# An antibody Fv against a Hymenobacter VapC toxin

The starting design was an antibody Fv docked against a VapC family toxin from a type II toxin-antitoxin system of Hymenobacter sp. Its heavy chain lay across a helical face of the target, while the light chain touched neighboring loops and a strand. All structures and binding effects here were computed, and none was measured.

Target sequence: MSGRFLLDTNIIIAFLGREPAVLAHLTQAEYFAISCITAGELRYGAHNSGRVEANPHRIDELLRDAIVLGYDEQTSDLYARCKINLKRKGRPINENDLWIAATAMQHGLTLVSRDNDFAATDNLSLVRW

Starting design: VH: QVQLQQPGAELVKPGASVRLSCKASGYTFTDYFIYWVRQRPGQGLQSIGGILPYDGKTNFNERFKTKATLTVDKSSSIAYLQLNSLTSEDSAVYYCTRLQITLSSIWFDYWGQGTLVTVSA VL: DIQMTQTTSSLSASLGDRVTISCRASQDIYNNLNWYQQKPDGTVKLLIYYTSNLHSGVSSRFSGSGSGTDYSLTIKNLEQEDIATYFCQQGYSSPRTFGGGTKLEIK

Folding the sequences together gives this model.
């Protein structure tokens, strides 16, 4: 049974580098998307690279056809619940990661990330590729 | 120039096995899934499954899981489809094709010429 | 599995005509629809990917459109070389399934 995934920035970078495990997982997936936060991180990274004009153009092409999920009132509620829960555990994560986690929970998606910081997040479906 | 080369025909007897080859050239063989697609006489196209040559990972259509085996030879850039326990229902043209994937879609961008498998008593 | 339906199995047209081949998915496939041409000799080539993008080297006489469950391939100014069977295919969900094909003949 194929999964429904929200892809974190590190997974998109691995995809651009054509990592075999990531390619295989994406080929099997039923659905995958990124958050608008991840889109922002990719665009920032492209501008911050040594080949800015080539990298930003490549990121624009990548994102043109991608499913990019924004956020709304429900996302903000999930963000707040996630943030307070992690604060109580003494395991805060950065703001970008909070919004990414909230996006995944809102849409019932499994977050795919190599970032260990997500592990403390309750009610988050999480896998590592 | 991407090319996928397949032999034209195979004649086999019921109950036997056959191994079909697909020689790839013009690209980095290990970076792309090779898929196999079957077309029975007068019928449409049906995906069998694919293999990623880098590590041999496969993605099978469930109905072919016991009928078919996918392998590769990385050094020669050849993908193989083995069909077991052949019956007349396995008589078909078998294509290899290369899978392309983006963040939004998957398609088959280059195709072999197809191998006609005839299973005849 | 997502079923792809091409209700017209065979179509006749004249040189210079414009034809439209239809394809319907059993559920929304979010524009993940591809078109392939199979010549009479069995050669298969990609024409269009993701609803409307022409594959490299494909004539601009071909175009694709659609959304949701309903998609179409349009061929304008028919030429003799367009004699073929045309297949749609969804790229959304595994297994990526094909339509039954529409055979185009020139009278």
């Amino acid at each position: 049974m194929s999964g429904r995934f929200l892809l974190d920035t590190n997974i998109i970078i691995a995809f651009l580098g054509r990592e075999p495990a990531v390619l295989a997982h994406l080929t099997q997936a039923e659905y995958f998307a990124i958050s608008c936060i991840t889109a922002g991180e990719l665009r920032y990274g492209a501008h911050n690279s040594g080949r800015v004009e080539a990298n930003p153009h490549r990121i624009d092409e990548l994102l043109r056809d991608a499913i990019v999920l924004g956020y709304d009132e429900q996302t903000s509620d999930l963000y707040a619940r996630c943030k307070i829960n992690l604060k109580r555990k003494g395991r805060p994560i950065n703001e970008n990661d909070l919004w990414i986690a909230a996006t995944a929970m809102q849409h019932g998606l499994t977050l795919v990330s190599r970032d260990n910081d997500f592990a403390a997040t309750d009610n988050l479906s999480l896998v590592r590729w | 120039q991407v090319q996928l080369q397949q032999p034209g025909a195979e004649l086999v007897k019921p109950g036997a096995s056959v191994r079909l080859s697909c020689k790839a050239s013009g690209y980095t063989f290990t970076d792309y899934f090779i898929y196999w697609v079957r077309q029975r006489p007068g019928q449409g196209l049906q995906s069998i499954g694919g293999i990623l040559p880098y590590d041999g990972k496969t993605n099978f259509n469930e109905r072919f899981k016991t009928k078919a085996t996918l392998t590769v030879d990385k050094s020669s850039s050849i993908a193989y489809l083995q069909l077991n326990s052949l019956t007349s229902e396995d008589s078909a043209v078998y294509y290899c094709t290369r899978l392309q994937i983006t963040l939004s879609s998957i398609w088959f961008d280059y195709w072999g010429q197809g191998t006609l498998v005839t299973v005849s008593a | 599995d997502i079923q792809m339906t091409q209700t017209t199995s065979s179509l006749s047209a004249s040189l210079g005509d414009r034809v439209t081949i239809s394809c319907r998915a059993s559920q929304d496939i979010y524009n993940n629809l591809n078109w392939y041409q199979q010549k009479p000799d069995g050669t298969v080539k990609l024409l269009i990917y993701y609803t409307s993008n022409l594959h490299s080297g494909v004539s601009s006489r071909f175009s694709g459109s659609g959304s949701g469950t309903d998609y179409s391939l349009t061929i304008k100014n028919l030429e003799q070389e367009d004699i073929a069977t045309y297949f749609c295919q969804q790229g959304y969900s595994s297994p990526r399934t094909f339509g039954g094909g529409t055979k185009l003949e020139i009278k």

Residues are numbered sequentially along each chain, without an antibody numbering scheme. In CDR-H3, heavy L103 sat among the target's I12, F15, L62 and A66. Heavy I101 lay against target F15 and L26, and heavy S104 hydrogen-bonded to the backbone of target D65. CDR-H1 and CDR-H2 covered the target from R18 to Q28, and light R96 hydrogen-bonded to the backbone of target T27 and A29.

## The heavy loops and the helical face

Round 1 combined heavy Y32→R in CDR-H1 with heavy Y54→V in CDR-H2, and the mutant was predicted to bind about as well as the starting design. The pose changed, however. Heavy Y32 had rested on target R18, whereas the arginine hydrogen-bonded to the backbone of target E30, close to the like charge of target R4. The valine had no steady contact to replace the tyrosine's packing on target P20. With the whole Fv repositioned, the tie said little about either edit, and neither was kept.

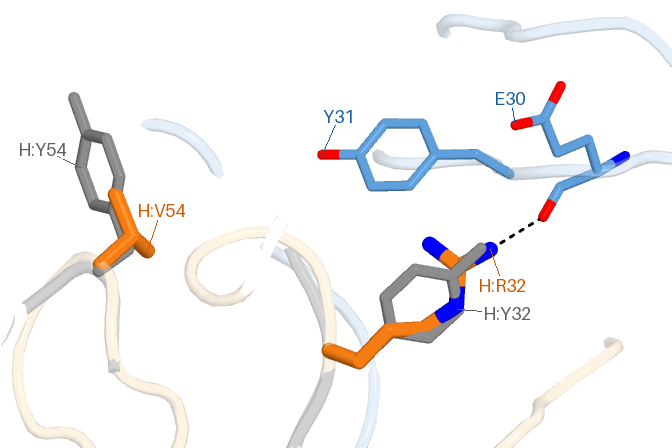
Heavy Y32→R and Y54→V with target E30 and Y31, the old binder laid onto the new pose, with old side chains in gray, new ones in orange and target residues in blue. Throughout, dashed lines are the polar contacts of just the one model drawn; the text follows the consensus of the predictions, so the two can differ.

In round 2, the variant carrying heavy D55→W and heavy L103→S lost a great deal of predicted affinity. Heavy D55 had only grazed target P20, while heavy L103 had occupied the hydrophobic patch around target I12, F15 and L62. The variant could not be placed with confidence, so its contacts are unknown. A small polar serine would be a poor match for that patch, though the bulky tryptophan may have contributed too. Both edits were dropped.

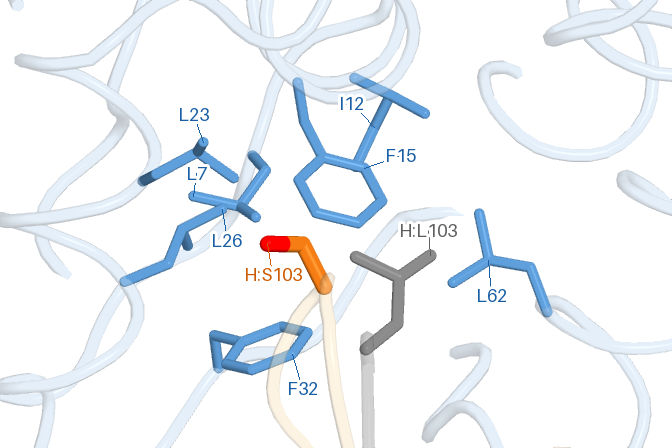
Heavy L103→S with target residues including I12, F15 and L62.

With heavy D31→Q and light S93→N introduced in round 3, computed affinity held steady. The glutamine kept the backbone hydrogen bond to target R18 and added some packing against it. In CDR-L3, the asparagine settled against target E30, which the serine had only brushed. Such polar contacts may offer little over contact with water, and the working design stayed as it was.

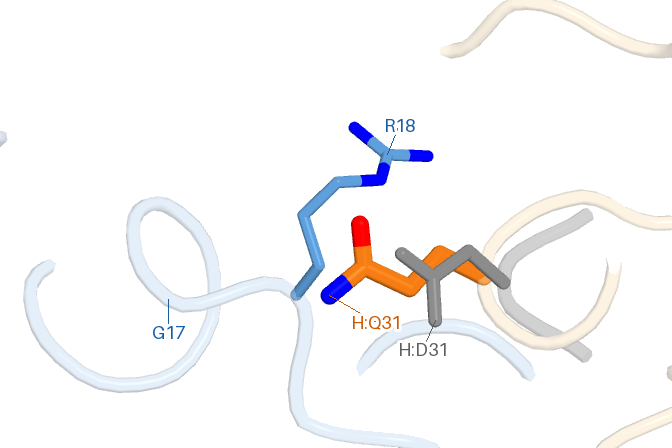
Heavy D31→Q beside target G17 and R18.

Round 4 tried heavy L52→G with heavy Y54→F, a mutant expected to bind less avidly than the working design. Both original CDR-H2 side chains had leaned on target P20, and no reliable pose emerged afterward. Glycine removes a side chain and loosens the backbone, making it a likelier culprit than the loss of a tyrosine hydroxyl, but the two were not tested separately. The pair was set aside.

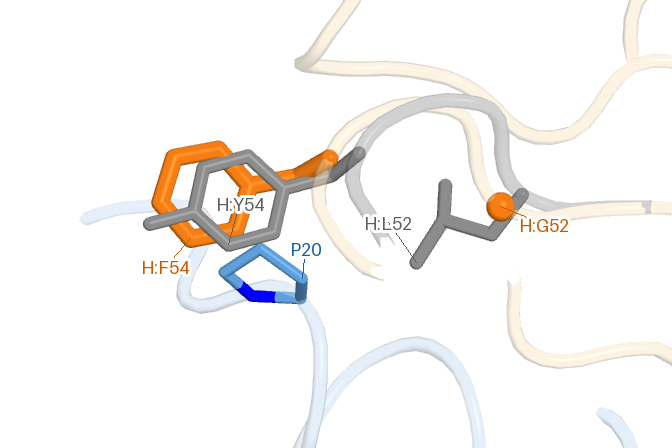
Heavy L52→G and Y54→F near target P20.

Round 5 paired heavy Y54→V with heavy L103→A, and this variant was predicted to lose affinity. The pose was again uncertain. Alanine is nonpolar, but probably too short to cover target I12, F15, L62 and A66 as leucine had. The valine, which replaced a ring lying on target P20, may have shared the blame. Neither edit was carried forward.

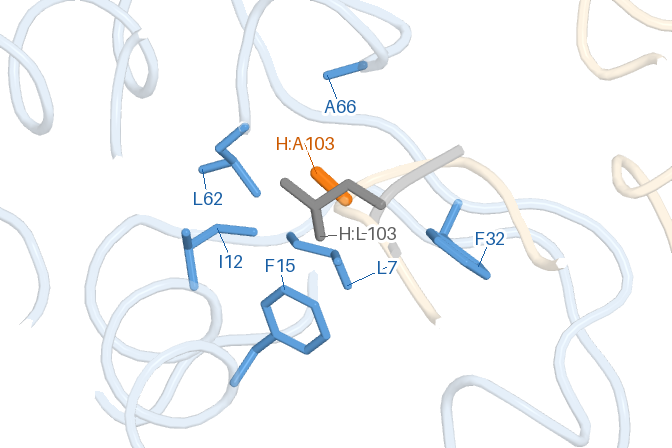
Heavy L103→A with target residues including I12, F15, L62 and A66.

## The light chain at the rim

With light Y30→E introduced in round 6, modelled affinity was about unchanged. The CDR-L1 tyrosine had made no lasting contact, and the glutamate came to rest on target Y31. Packing against a ring makes little use of a negative charge, which may explain the flat result. The working design kept its tyrosine.

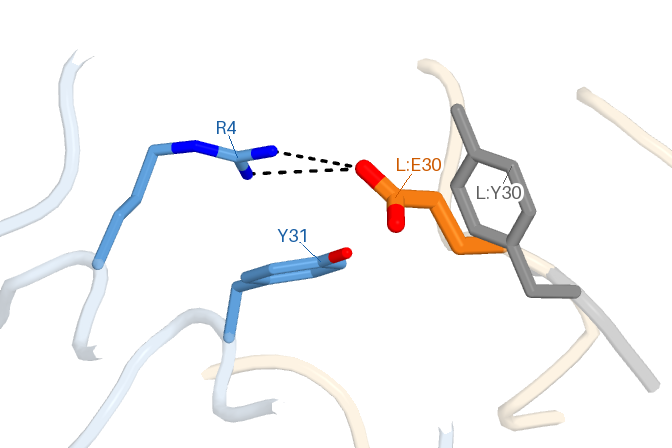
Light Y30→E near target R4 and Y31.

Round 7 brought together heavy Y54→A and light N53→R, and the mutant was expected to bind more avidly than the working design. Alanine still touched target P20, so that contact did not need an aromatic ring. In CDR-L2, the asparagine had had no steady partner. The longer arginine formed a salt bridge with target D65, packed against target R64 and hydrogen-bonded to its backbone. These additions plausibly outweighed the repulsion between the arginines, although neither edit was tested alone. Both entered the working design.

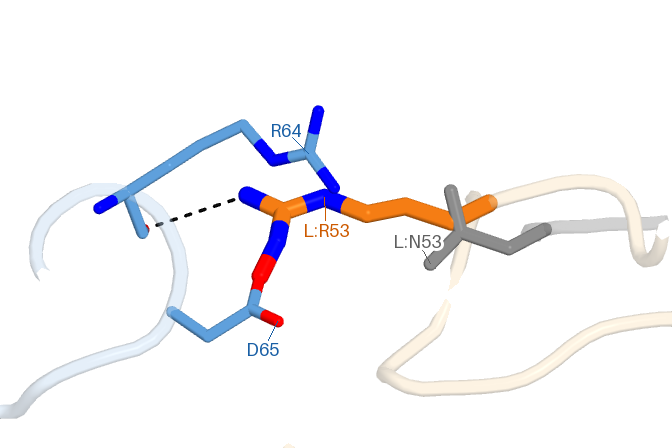
Light N53→R beside target R64 and D65.

## CDR-H3 and its surroundings

In round 8, the heavy S104→L variant gained a large amount of predicted affinity. Serine had hydrogen-bonded to the backbone of target D65 and touched target A66. Leucine lay along target D65, A66 and I67, and both it and heavy L103 made backbone-to-backbone hydrogen bonds with target D65. Light Y49, a framework residue, also gained packing and a hydrogen bond there.

Elsewhere, light R53 no longer sat close to the charge of target R64, heavy A54 left target P20, and heavy N59 stopped packing on target Q28. The leucine appears to have added nonpolar contact while seating the loop for backbone pairing. This single edit was kept.

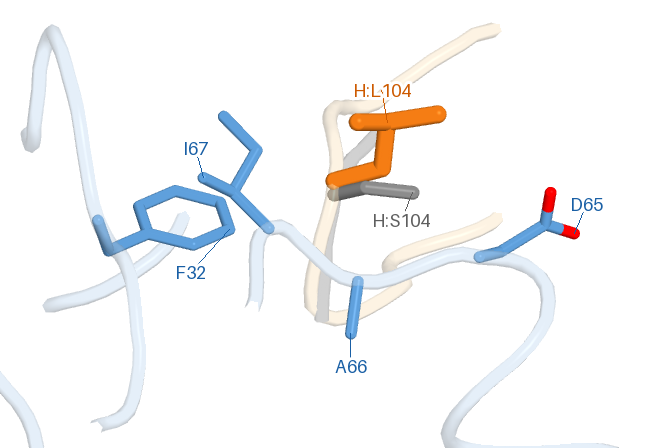
Heavy S104→L with target F32, D65, A66 and I67.

With heavy I106→L and light Y30→E introduced in round 9, predicted affinity rose. Isoleucine had by now been making only glancing contact with target T27, whereas leucine, which branches farther from the backbone, packed on both T27 and F32 of the target. This time the glutamate formed a salt bridge with target R4, and light Y92 gained a hydrogen bond to the same arginine. Heavy I101 lost its contact with target T27, and light S93 its hydrogen bond to target E30.

The glutamate had been neutral in round 6, but on a different background and without the salt bridge, so the gain cannot be assigned to the leucine alone. Both edits joined the working design.

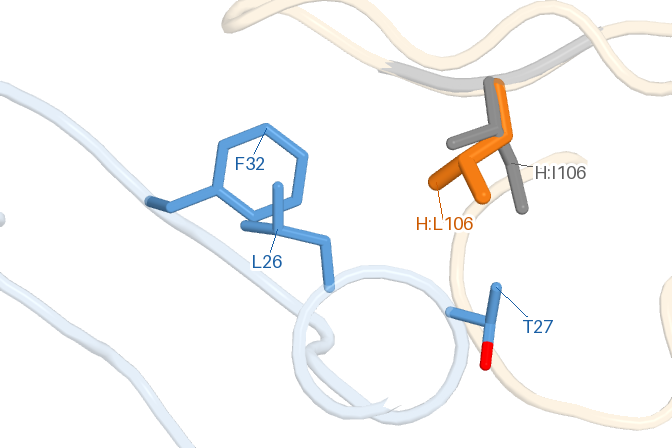
Heavy I106→L with target L26, T27 and F32.

Round 10 tested heavy L104→F with light Y50→F, a mutant predicted to bind far less avidly than the working design. The heavy-chain ring reached target F32, A33 and I34, but gave up the leucine's contact with target I67. Heavy L103 and the new F104 both lacked the backbone hydrogen bonds to target D65. Light F50 rested on target D65, where the tyrosine had skimmed target I67, and light R53 again approached the charge of target R64. The added packing apparently could not make up for the disturbed backbone pairing, and both edits were discarded.

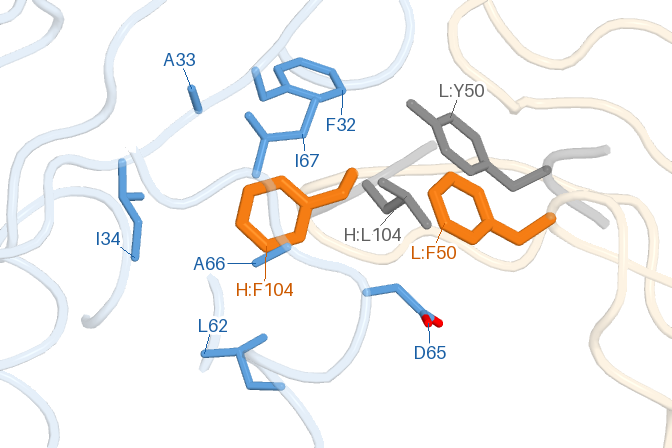
Heavy L104→F and light Y50→F with target F32 to I34 and D65 to I67.

In round 11, the variant with heavy T102→L and heavy L103→F suffered a large loss of computed affinity. Heavy L102 packed on target D65, as threonine had. The phenylalanine kept target I12, L62 and A66 and reached L7, F32 and I34, but lost target F15 and the backbone bond to target D65. Light Y49 also stopped packing on that aspartate. The ring may have fitted only by shifting the loop, although the neighboring edit could have done this too. The working design was unchanged.

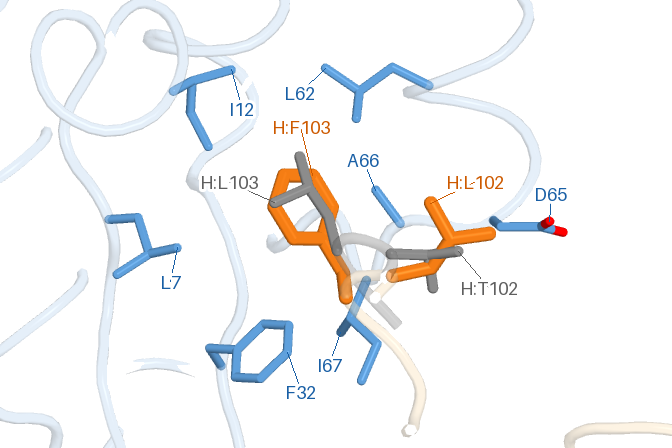
Heavy T102→L and L103→F with target residues including L7, I12, F32, L62 and D65.

With heavy D31→R and heavy S105→Y introduced in round 12, modelled affinity fell sharply. The arginine preserved the backbone hydrogen bond and packing at target R18, but brought positive charges together. The tyrosine, replacing a serine that had just grazed target F32, packed on target D65 and hydrogen-bonded to it. Meanwhile, heavy L103 and light Y49 lost their hydrogen bonds to target D65, and heavy L104 left target A66. Repulsion, crowding or both could account for the drop, and neither edit was retained.

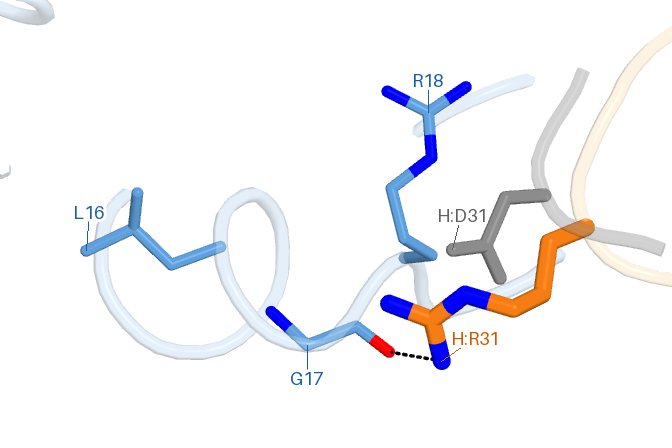
Heavy D31→R beside target L16, G17 and R18.

Round 13 made the single edit heavy L106→W, and the mutant was expected to bind more weakly than the working design. Tryptophan stayed on target T27 and hydrogen-bonded to the backbone of target L26, but lost the leucine's contact with target F32. Light Y92 also lost its hydrogen bond to target R4, and light R96 its bond to the backbone of target A29. The large ring seems to have unsettled CDR-L3, so the leucine stayed.

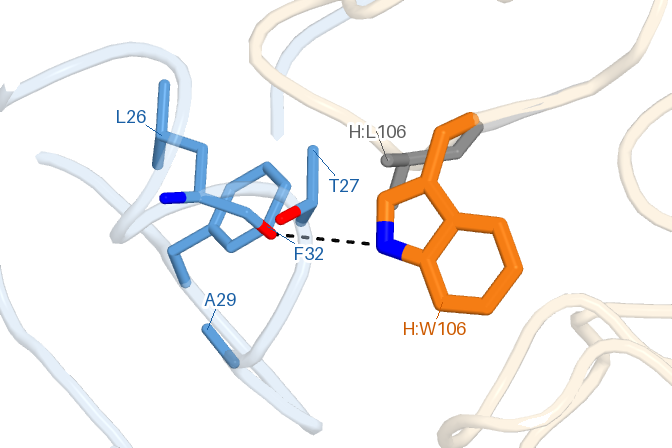
Heavy L106→W with target L26, T27, A29 and F32.

In round 14, the heavy L104→Y variant was predicted to lose affinity. Tyrosine touched only target D65, giving up the leucine's packing on target A66 and I67. The backbone bonds from heavy positions 103 and 104 to target D65 disappeared, as did the hydrogen bond from light Y49. Together with round 10, this suggested that an aromatic ring here disrupts the pairing that leucine allows. The edit was not kept.

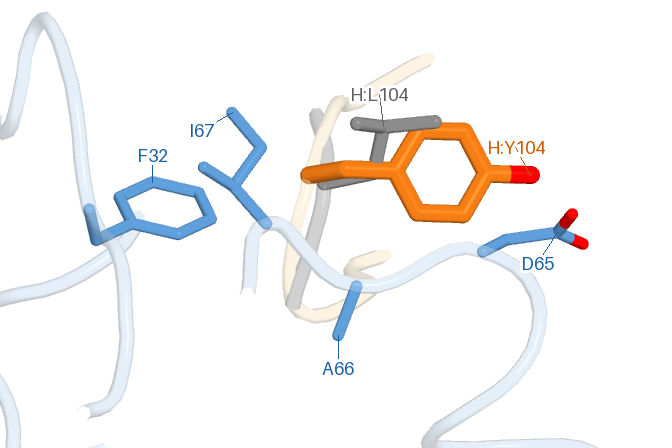
Heavy L104→Y with target F32, D65, A66 and I67.

## The whole interface

The best design overall came from round 9 and carried heavy Y54→A, S104→L and I106→L, with light Y30→E and N53→R. It was predicted to bind far better than the starting design, and its interface was modelled with confidence.

Final design: VH: QVQLQQPGAELVKPGASVRLSCKASGYTFTDYFIYWVRQRPGQGLQSIGGILPADGKTNFNERFKTKATLTVDKSSSIAYLQLNSLTSEDSAVYYCTRLQITLLSLWFDYWGQGTLVTVSA VL: DIQMTQTTSSLSASLGDRVTISCRASQDIENNLNWYQQKPDGTVKLLIYYTSRLHSGVSSRFSGSGSGTDYSLTIKNLEQEDIATYFCQQGYSSPRTFGGGTKLEIK

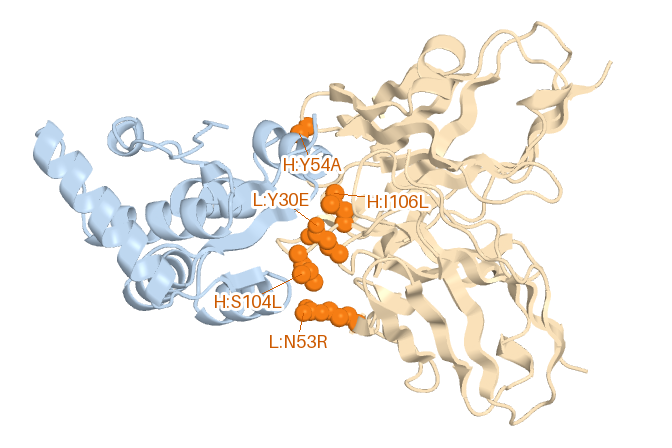
The final complex, with the target in pale blue, the binder in pale orange and side chains that differ from the start as orange spheres.

The predictions favor a CDR-H3 built around medium-sized aliphatic side chains. Heavy L103 covers target I12, F15, L62 and A66, heavy L104 lies along target D65 to I67, and heavy L106 reaches target T27 and F32. Heavy F33, L52 and I101 supply further nonpolar packing on the helical face. The clearest single gain came from leucine at heavy 104, accompanied by backbone pairing with target D65.

At the rim, the favored design matches charges, with light R53 facing target D65 and light E30 facing target R4, though neither showed a benefit in isolation. Light Y49, Y92 and R96 add hydrogen bonds. The predictions argue against aromatic rings at heavy 104 and 106. On the weaker evidence of paired edits, they also disfavor shrinking or enlarging heavy L103, glycine at heavy 52, bulk at heavy 105 and a positive charge beside target R18. Above all, they favor keeping the backbone pairing at target D65, since every variant that traded it for new side-chain contacts was predicted to bind more weakly.